Substitutions in a minibinder against the toluene efflux pump ttgABC operon repressor

Target, the ttgABC operon repressor from Coprococcus: MRRDPEKTYEKILEVSSKLFFEKGYENTSLQDIVNNLDGLTKGAVYHHFSSKDDILDAIEDKLLVENNPFKKVLVYSELTGIELIKKAFLLGIEDQEQQYYNKISMKIWRQSEKIQSPKMIAKMIEINKNILAPDLCKIVEKGIKDGSVDTKYPMEISEQILLQINIGLLLAISDITEKELTGKIEFISEWTKNMGVDFLDKELKEKLKHVFMEYCE

Starting binder, 94 residues: MTEKEKEELIELVRRIAELLKEAGFSPIIVDALRNNIERLLNQYIEATSDKRKKKVLKELLEHVEFLVKFVEKSGSPEAKKLLIEFLKKLFKAV

Folding the sequences together gives this model.
Amino acid sequence: MRRDPEKTYEKILEVSSKLFFEKGYENTSLQDIVNNLDGLTKGAVYHHFSSKDDILDAIEDKLLVENNPFKKVLVYSELTGIELIKKAFLLGIEDQEQQYYNKISMKIWRQSEKIQSPKMIAKMIEINKNILAPDLCKIVEKGIKDGSVDTKYPMEISEQILLQINIGLLLAISDITEKELTGKIEFISEWTKNMGVDFLDKELKEKLKHVFMEYCE
Amino acid sequence: MTEKEKEELIELVRRIAELLKEAGFSPIIVDALRNNIERLLNQYIEATSDKRKKKVLKELLEHVEFLVKFVEKSGSPEAKKLLIEFLKKLFKAV
């Protein structure tokens, strides 16, 4: 649903993100946003967005698209599909822009009180299904063509890999021990290997474990 | 930190941010980093107690750490030169 007509939508996001970062989410009203848009009425903003939360959701979508590791990895044109999958997950963990994005996203979500709501979980699922899975699927398909991946279900496995890693592990971290996290990562590794998408090697498993343990503090 | 020192630091961050964008960094991410540093510099000069100043400085340095990481990743010699000047002025002013 982001195939809006153009510049009005993008202008609203640009102004809103600036205000959210300058004044904070809680301190920015919808009227503040309207007041900072040259020639746009409150009605024009409401044509695109039902609420301040809807604008925040769209900003988070845009940030995710700009830092989408499954698009960033495509510059490595010499790699096989399985190597690209591994590289994409490594970029998502180790990329300095991604690390900063994670830092500021968590702060914004906490200010909006979304992080503790079913709406946040639904948004995470929507992003992974509608934005990330199609891009991962293209890489899986490259891997099928080059022989590095062996699956009959490229979209389905892409969706499931993302569900397990980006959502399943994140949702579990508040109550999980390192031993339990290790078990979940090993299960995902065995499962993806058995499904023909063997990208979770020893190095990547250890890096995933460290990242999620840091979220537990 | 004086108002003049703050404005000099802000100008350096703005110039670094533009060079990072030229190097291919996300404009939204870079602008978020710049805005956070500017906000915390303003809060530092406005703080009336040493306790508040130290708390603001701690948070500021967390964001400055990312500025350093971005400049290093950028490979931009000009951004690195500006970063060194920024760090020298920051630590002199605080």
């Amino acid at each position: 649903m982001r195939r809006d007509p153009e510049k009005t939508y993008e202008k609203i996001l640009e102004v809103s993100s600036k205000l959210f970062f300058e004044k904070g989410y809680e301190n920015t009203s919808l009227q503040d946003i309207v007041n900072n848009l040259d020639g746009l009425t409150k009605g024009a903003v409401y044509h695109h967005f039902s609420s301040k939360d809807d604008i925040l959701d769209a900003i988070e979508d845009k940030l995710l698209v700009e830092n989408n590791p499954f698009k960033k990895v495509l510059v490595y044109s010499e790699l096989t599909g399985i190597e690209l999958i591994k590289k994409a997950f490594l970029l998502g963990i180790e990329d300095q822009e991604q690390q900063y994005y994670n830092k500021i996203s968590m702060k914004i979500w906490r200010q909006s009180e979304k992080i503790q709501s079913p709406k946040m979980i639904a948004k995470m699922i929507e992003i992974n299904k509608n934005i990330l899975a199609p891009d991962l699927c293209k890489i899986v398909e490259k891997g099928i063509k080059d022989g590095s991946v062996d699956t009959k279900y490229p979209m389905e496995i892409s969706e499931q890999i993302l569900l397990q890693i980006n959502i399943g592990l994140l949702l579990a971290i508040s109550d999980i021990t390192e031993k339990e996290l290790t078990g979940k990562i090993e299960f995902i590794s065995e499962w993806t290997k058995n499904m023909g998408v063997d990208f979770l090697d020893k190095e990547l498993k250890e890096k995933l474990k460290h990242v999620f343990m840091e979220y537990c503090e | 930190m004086t108002e003049k020192e703050k404005e000099e630091l802000i100008e350096l961050v703005r110039r670094i941010a533009e060079l990072l964008k030229e190097a291919g960094f996300s404009p939204i991410i870079v602008d978020a980093l710049r805005n956070n540093i500017e906000r915390l510099l303003n809060q530092y000069i406005e703080a009336t107690s040493d306790k508040r100043k130290k708390k603001v400085l701690k948070e500021l340095l967390e964001h400055v750490e990312f500025l350093v990481k971005f400049v290093e990743k950028s490979g931009s010699p000009e951004a690195k030169k500006l970063l060194i000047e920024f760090l020298k002025k920051l630590f002199k002013a605080v």

The site was mostly helical, with target Phe21, Leu63 and Tyr100 offering nonpolar surface among charged residues such as Glu66, Glu97, Lys103 and Lys107. The binder met it with helices 2 and 3 and the loop preceding helix 2. All structures and outcomes here were computed, and none was measured. Each trial made substitutions in the current lead, initially the starting binder, and was compared with it.

Trial 1. F25Y+I29L+E59L+H63F altered four contacts. Binder Phe25 had packed on target Glu97, and Ile29 on target Leu63, Glu97, Tyr100 and Tyr101. Binder Glu59 had formed a salt bridge with target Lys107, and His63 a hydrogen bond with target Tyr100. The likely result was a large loss in affinity. No reliable complex emerged. Removing two polar partners may have contributed, but the substitutions could not be separated.

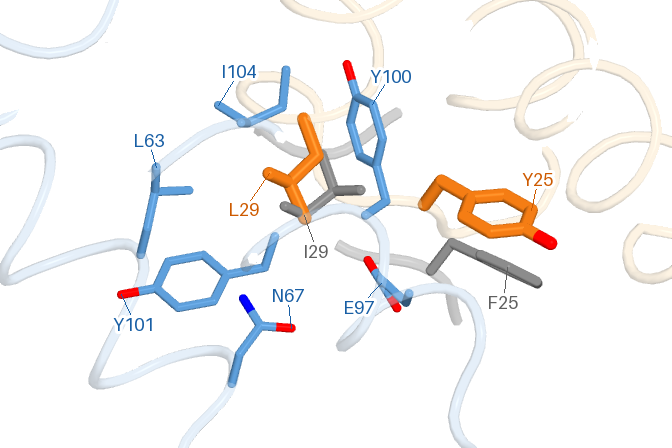
I29L and F25Y near target Leu63, Glu97 and Tyr100, with old side chains gray, new ones orange and target residues blue. Only one of the repeated predictions is pictured each time, with dashes for its possible hydrogen bonds; only those that persist from model to model count as bonds in the text.

Trial 2. L33G removed a helix 2 side chain that had packed on target Tyr100. Our calculations indicated that it disfavored complex formation. Gly33 made only marginal contact with the ring, so lost hydrophobic packing was the probable cause, perhaps compounded by glycine's low helix propensity.

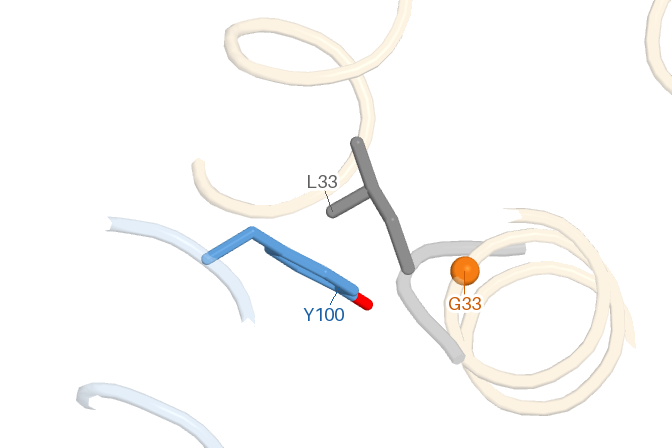
L33G beside target Tyr100.

Trial 3. I28Q+A32P+R39A+E59I replaced binder Ile28, which had rested on target Lys62 and Leu63, and Ala32, which had rested on target Phe21. Binder Arg39 had grazed target Glu22, and Glu59 had paired with target Lys107. The set sharply lowered predicted affinity. The binder could not be placed with confidence. Proline within helix 2 was one plausible cause, since it cannot donate a backbone hydrogen bond.

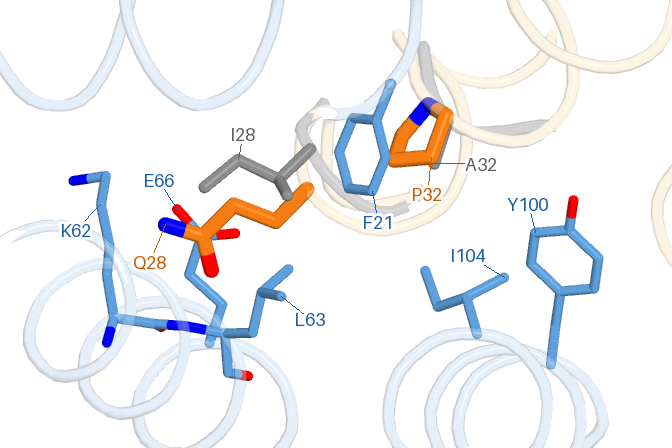
I28Q and A32P, laid onto the earlier pose, near target Phe21, Lys62 and Leu63.

Trial 4. I28L+A32M+N35G+R39G lay entirely in helix 2. Binder Ile28 had contacted target Lys62 and Leu63, and Ala32 target Phe21, while Asn35 and Arg39 had only brushed the target around Glu22. The models suggested no real difference in affinity, and the current lead was retained. Binder Leu28 kept only target Leu63, whereas Met32 reached both Phe21 and Leu63, and the glycines remained peripheral. Gains and losses may have cancelled.

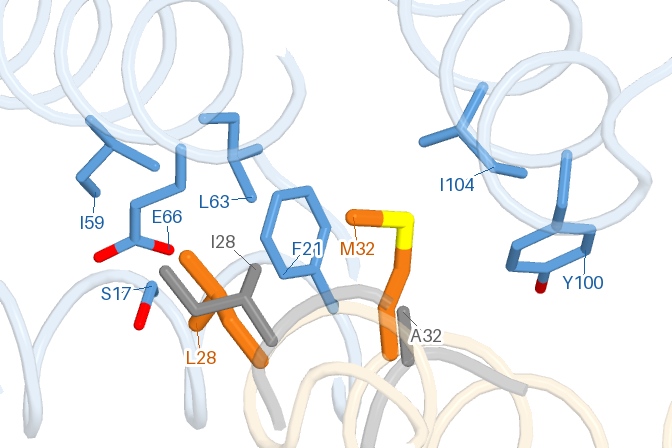
I28L and A32M near target Phe21, Ile59 and Leu63.

Trial 5. F70E replaced a helix 3 ring that had packed on target Gln96, Glu97 and Tyr100. In our calculations it strongly disfavored complex formation. No dependable pose was found. The substitution probably carried two costs, removing a broad nonpolar surface and bringing a negative charge toward target Glu97.

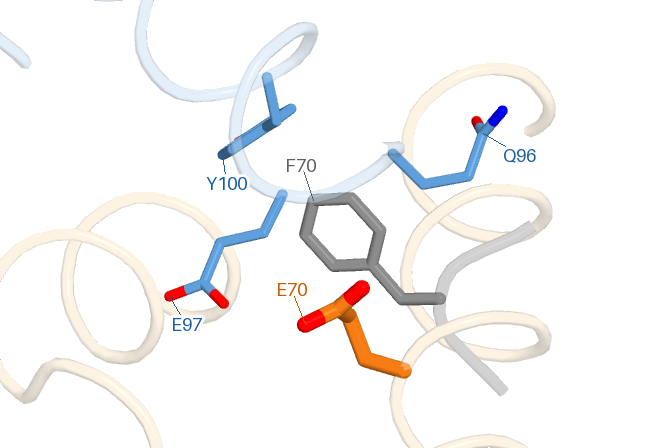
F70E with target Gln96, Glu97 and Tyr100.

Trial 6. F25R+S26R+L33F+F66H changed the loop and both contacting helices. Binder Phe25 had lain against target Glu97, and Ser26 had hydrogen-bonded to target Glu66 and, through backbone, Glu97. Binder Leu33 had touched target Tyr100, and Phe66 target Gln99, Tyr100 and Lys103. Predicted affinity fell steeply. The binding mode became uncertain. Although arginine complements acidic residues, two may have crowded the loop, and packing around target Tyr100 may also have suffered.

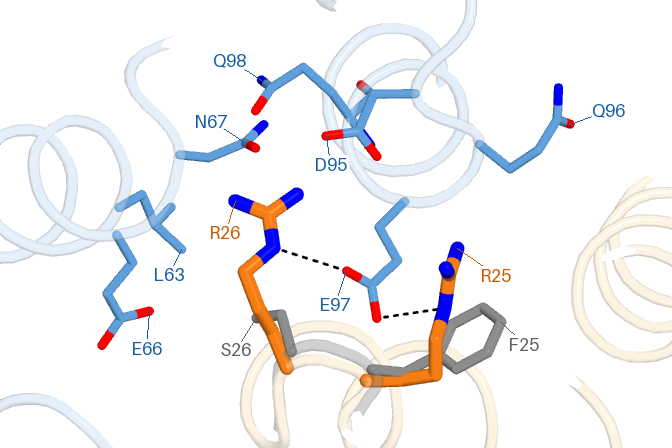
S26R and F25R near target Glu66, Asn67 and Glu97.

Trial 7. S26N+D31A+A32M+N36M replaced binder Ser26, hydrogen-bonded to target Glu66 and Glu97, and Asp31, which had no steady contact. Binder Ala32 had packed on target Phe21, and Asn36 had hydrogen-bonded to target Tyr100. The models pointed to a gain in affinity, and this variant became the current lead. Binder Asn26 bonded to the backbone of target Lys62 and kept the Glu97 link. Binder Ala31 packed on target Glu14, Met32 spanned target Phe21, Tyr101 and Ile104, and Met36 scarcely reached Tyr100. Elsewhere, binder Lys21 paired with target Glu14, and Pro27 and Ile28 gained target Glu10 and Leu13, respectively, while binder Glu62 lost its salt bridge to target Lys103. Wider contact with the target's first helix may explain the gain, though no single substitution could be credited from this trial.

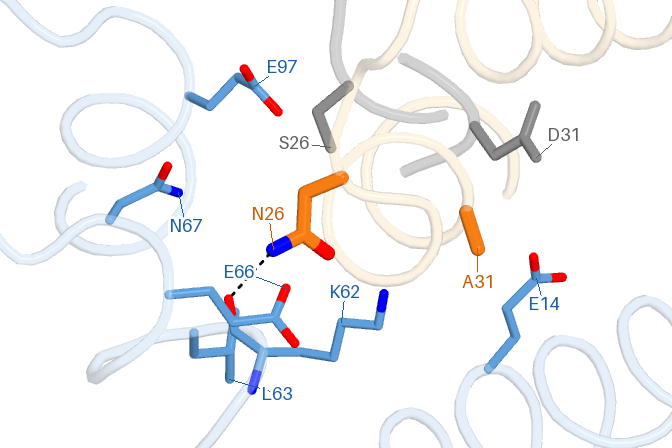
S26N and D31A near target Glu14, Lys62, Glu66 and Glu97.

Trial 8. P27N+I28Q+A31G+L33N altered four nonpolar residues of helix 2. Binder Pro27 had packed on target Glu10 and Glu14, Ile28 on target Leu13, Ile59, Lys62 and Leu63, Ala31 on target Glu14, and Leu33 on target Tyr100. Our calculations indicated that the set greatly disfavored complex formation. No credible arrangement was obtained. Three amides and a glycine probably left this face too little hydrophobic surface.

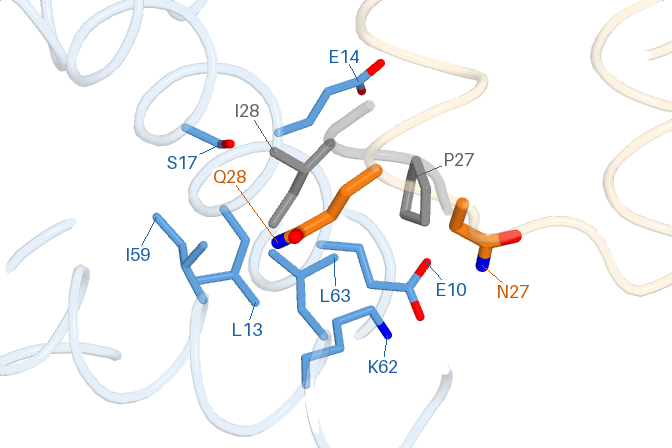
I28Q and P27N near target Glu10, Leu13, Glu14 and Leu63.

Trial 9. P27R+I29K+H63Y+F66L replaced binder Pro27, which had met target Glu10 and Glu14, and Ile29, which had met target Leu63, Glu97 and Tyr101. Binder His63 and Phe66 had both packed on target Tyr100, with His63 also hydrogen-bonding to it. The combination markedly reduced predicted affinity. Its placement was unreliable. Burying lysine against target Leu63 could have been costly, as could reshaping two neighbors of Tyr100.

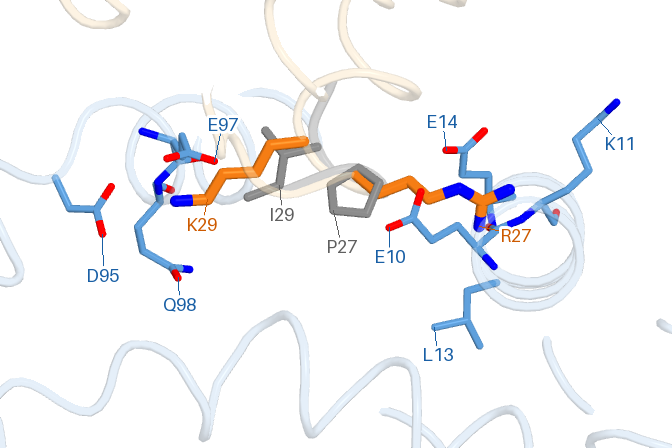
I29K and P27R, laid onto the earlier pose, near target Glu10, Glu14 and Glu97.

Trial 10. A31D restored the original aspartate where binder Ala31 had packed on target Glu14. A large loss in affinity was predicted. Asp31 merely grazed target Phe21. Binder Lys21, Asn26 and Pro27 lost their contacts with target Glu14, Lys62 and Glu10, respectively. Binder Asn35 gained target Phe21 and Glu22, and the salt bridge from binder Glu62 to target Lys103 returned, without compensating. Repulsion from target Glu14 probably displaced the binder, which supported a role for D31A in trial 7.

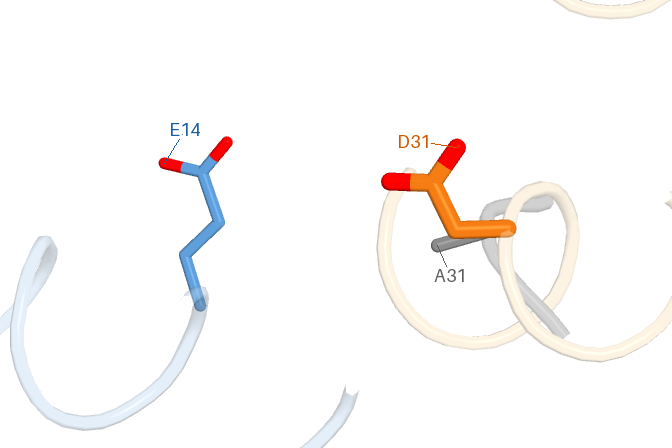
A31D beside target Glu14.

Trial 11. M32A shortened a side chain that had packed on target Phe21, Tyr101 and Ile104. By our calculations it disfavored complex formation. Ala32 retained only Phe21. Binder Lys21, Asn26 and Pro27 lost the same contacts as in trial 10, while Asn26 bonded to target Glu66 and binder Glu62 regained target Lys103. Methionine seemed to fill hydrophobic space that alanine could not, although the neutral trial 4 suggested that its benefit depended on the surrounding residues.

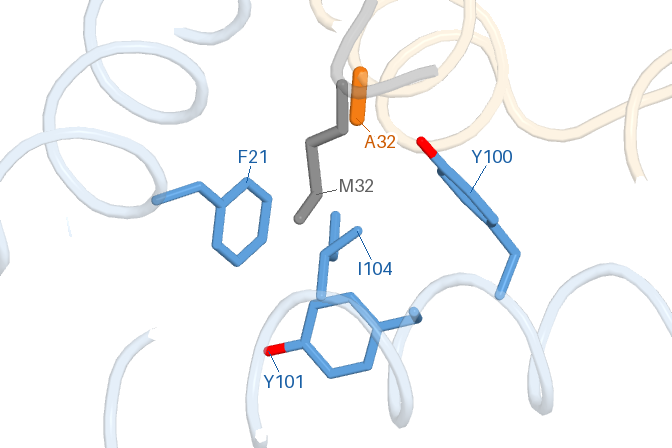
M32A with target Phe21, Tyr100, Tyr101 and Ile104.

Trial 12. F25Y+N26D+I28A+L33Q replaced binder Phe25 and Asn26, which had both contacted target Glu97, with Asn26 also bonding to the backbone of target Lys62. Binder Ile28 had packed on target Leu13, Ile59, Lys62 and Leu63, and Leu33 on target Tyr100. The set lowered computed affinity substantially. The modelling did not settle on a complex. An aspartate near target Glu66 and Glu97 and diminished hydrophobic packing were both plausible causes.

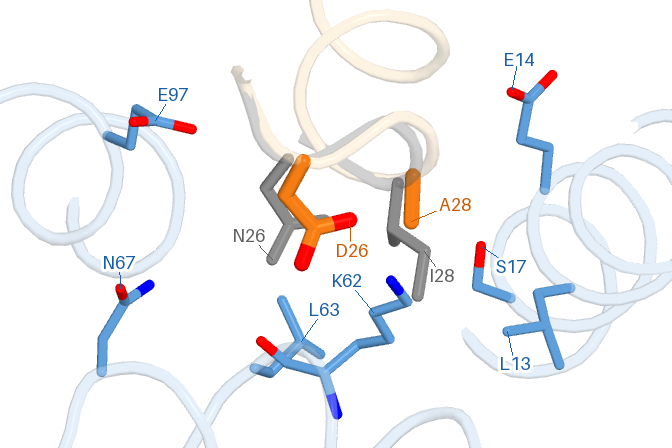
I28A and N26D, laid onto the earlier pose, near target Leu13, Lys62, Leu63 and Glu97.

Trial 13. N35G removed a helix 2 side chain that had packed on target Lys18. The expected effect was a gain in affinity, and the variant became the current lead. Gly35 lay in light contact with target Lys18, Phe21 and Glu22. Binder Ala31 gained target Lys18, Asn26 switched from the target Lys62 backbone to Glu66, and binder Glu18 approached the like-charged target Glu14. Binder Pro27 lost target Glu10, and Lys69 lost target Gln96. These mixed changes did not clearly explain the gain. Glycine may have let the helices settle together, though it brought no net benefit within the set in trial 4.

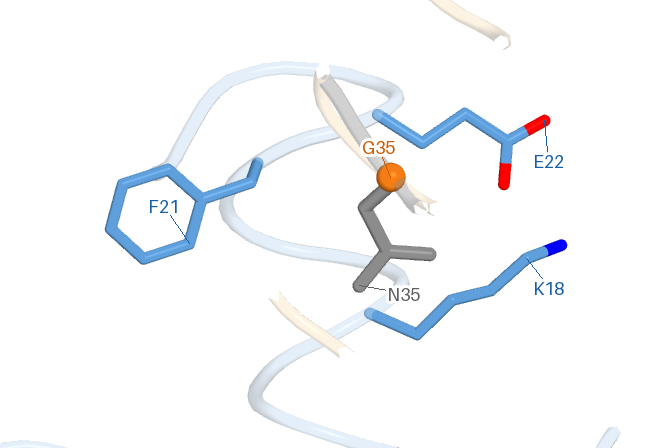
N35G, with the old binder laid onto the new pose, near target Lys18, Phe21 and Glu22.

Trial 14. I29V+R39Q+E59F+E62Y replaced binder Ile29, packed on target Leu63 and Glu97, and Arg39, packed on target Glu22. Binder Glu59 and Glu62 had formed salt bridges with target Lys107 and Lys103, respectively. Our calculations indicated that complex formation was heavily disfavored. No trustworthy pose resulted. Exchanging both acidic partners of these lysines for bulky rings may have been responsible, but neither exchange was tested alone.

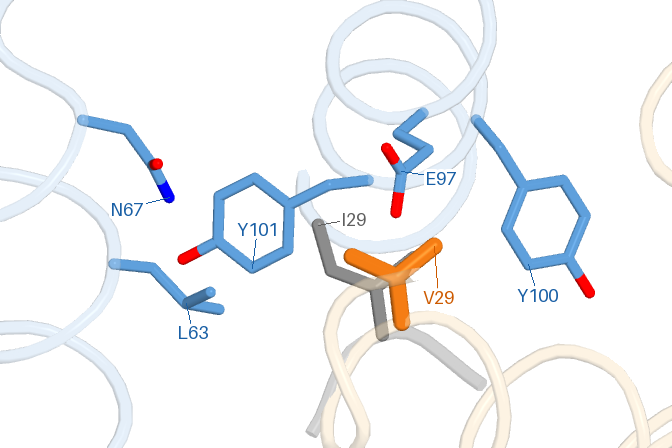
I29V near target Leu63, Glu97, Tyr100 and Tyr101.

Trial 15. F25G+M32R+L33N+E59L removed the packing of binder Phe25, Met32 and Leu33 on target Glu97, Phe21 and Tyr100, respectively, along with the glutamate that had paired with target Lys107. Modelled affinity dropped sharply. The binder's position was left unresolved. Charged and polar groups probably suited the aromatic patch poorly, and the lost salt bridge may have added to the cost.

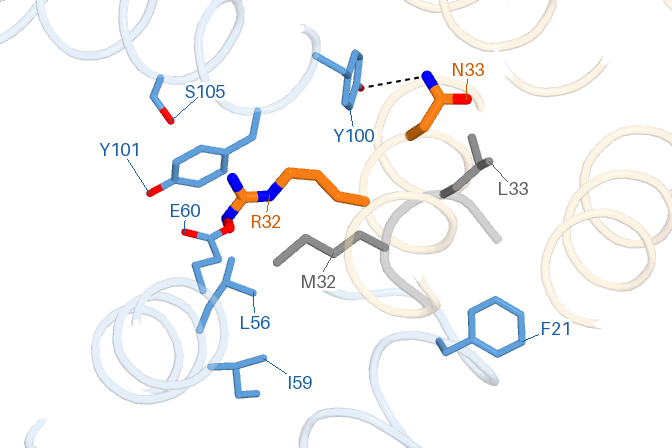
M32R and L33N near target Phe21, Ile59, Tyr100 and Tyr101.

Trial 16. K21V replaced a helix 1 lysine that had both packed on target Glu14 and formed a salt bridge with it. The models indicated a loss in affinity. Val21 made no steady contact, probably because it lacked both the reach and the charge. Binder Glu18 no longer sat near target Glu14, but any relief of repulsion appeared insufficient.

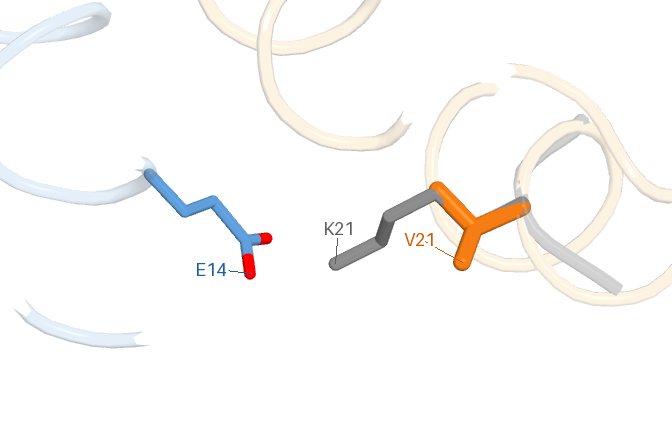
K21V beside target Glu14.

The best design overall came from trial 13 and carried S26N+D31A+A32M+N35G+N36M. It had a confidently modelled interface and was predicted to bind far better than the starting binder.

Final binder: MTEKEKEELIELVRRIAELLKEAGFNPIIVAMLRGMIERLLNQYIEATSDKRKKKVLKELLEHVEFLVKFVEKSGSPEAKKLLIEFLKKLFKAV

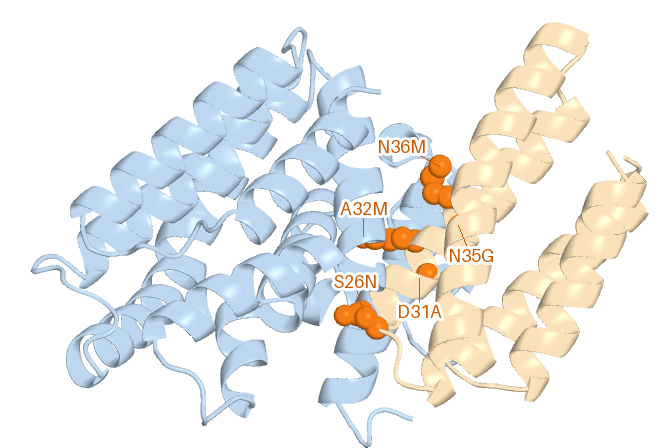
The final complex, with the target pale blue, the binder pale orange and side chains that differ from the start as orange spheres.

The predictions favored a hydrophobic center, with binder Leu33 and Phe70 against target Tyr100 and the long Met32 against target Phe21. Near target Glu14, they favored a small, uncharged residue at binder position 31 and a lysine at 21. Glycine was preferred to asparagine at 35 in the later background, but disfavored at 33, where it removed packing. Single substitutions supported each of these preferences.

Evidence for the rest came from contacts and grouped substitutions and was less certain. It favored nonpolar binder residues at 28 and 29 against target Leu63, rings at 25, 63 and 66 along the target's Glu97 to Lys103 stretch, a neutral hydrogen-bonding residue at 26, and glutamates at 59 and 62 facing target Lys107 and Lys103. The clearest predicted liabilities were acidic side chains facing target Glu14 or Glu97 and the loss of hydrophobic bulk against target Phe21 or Tyr100.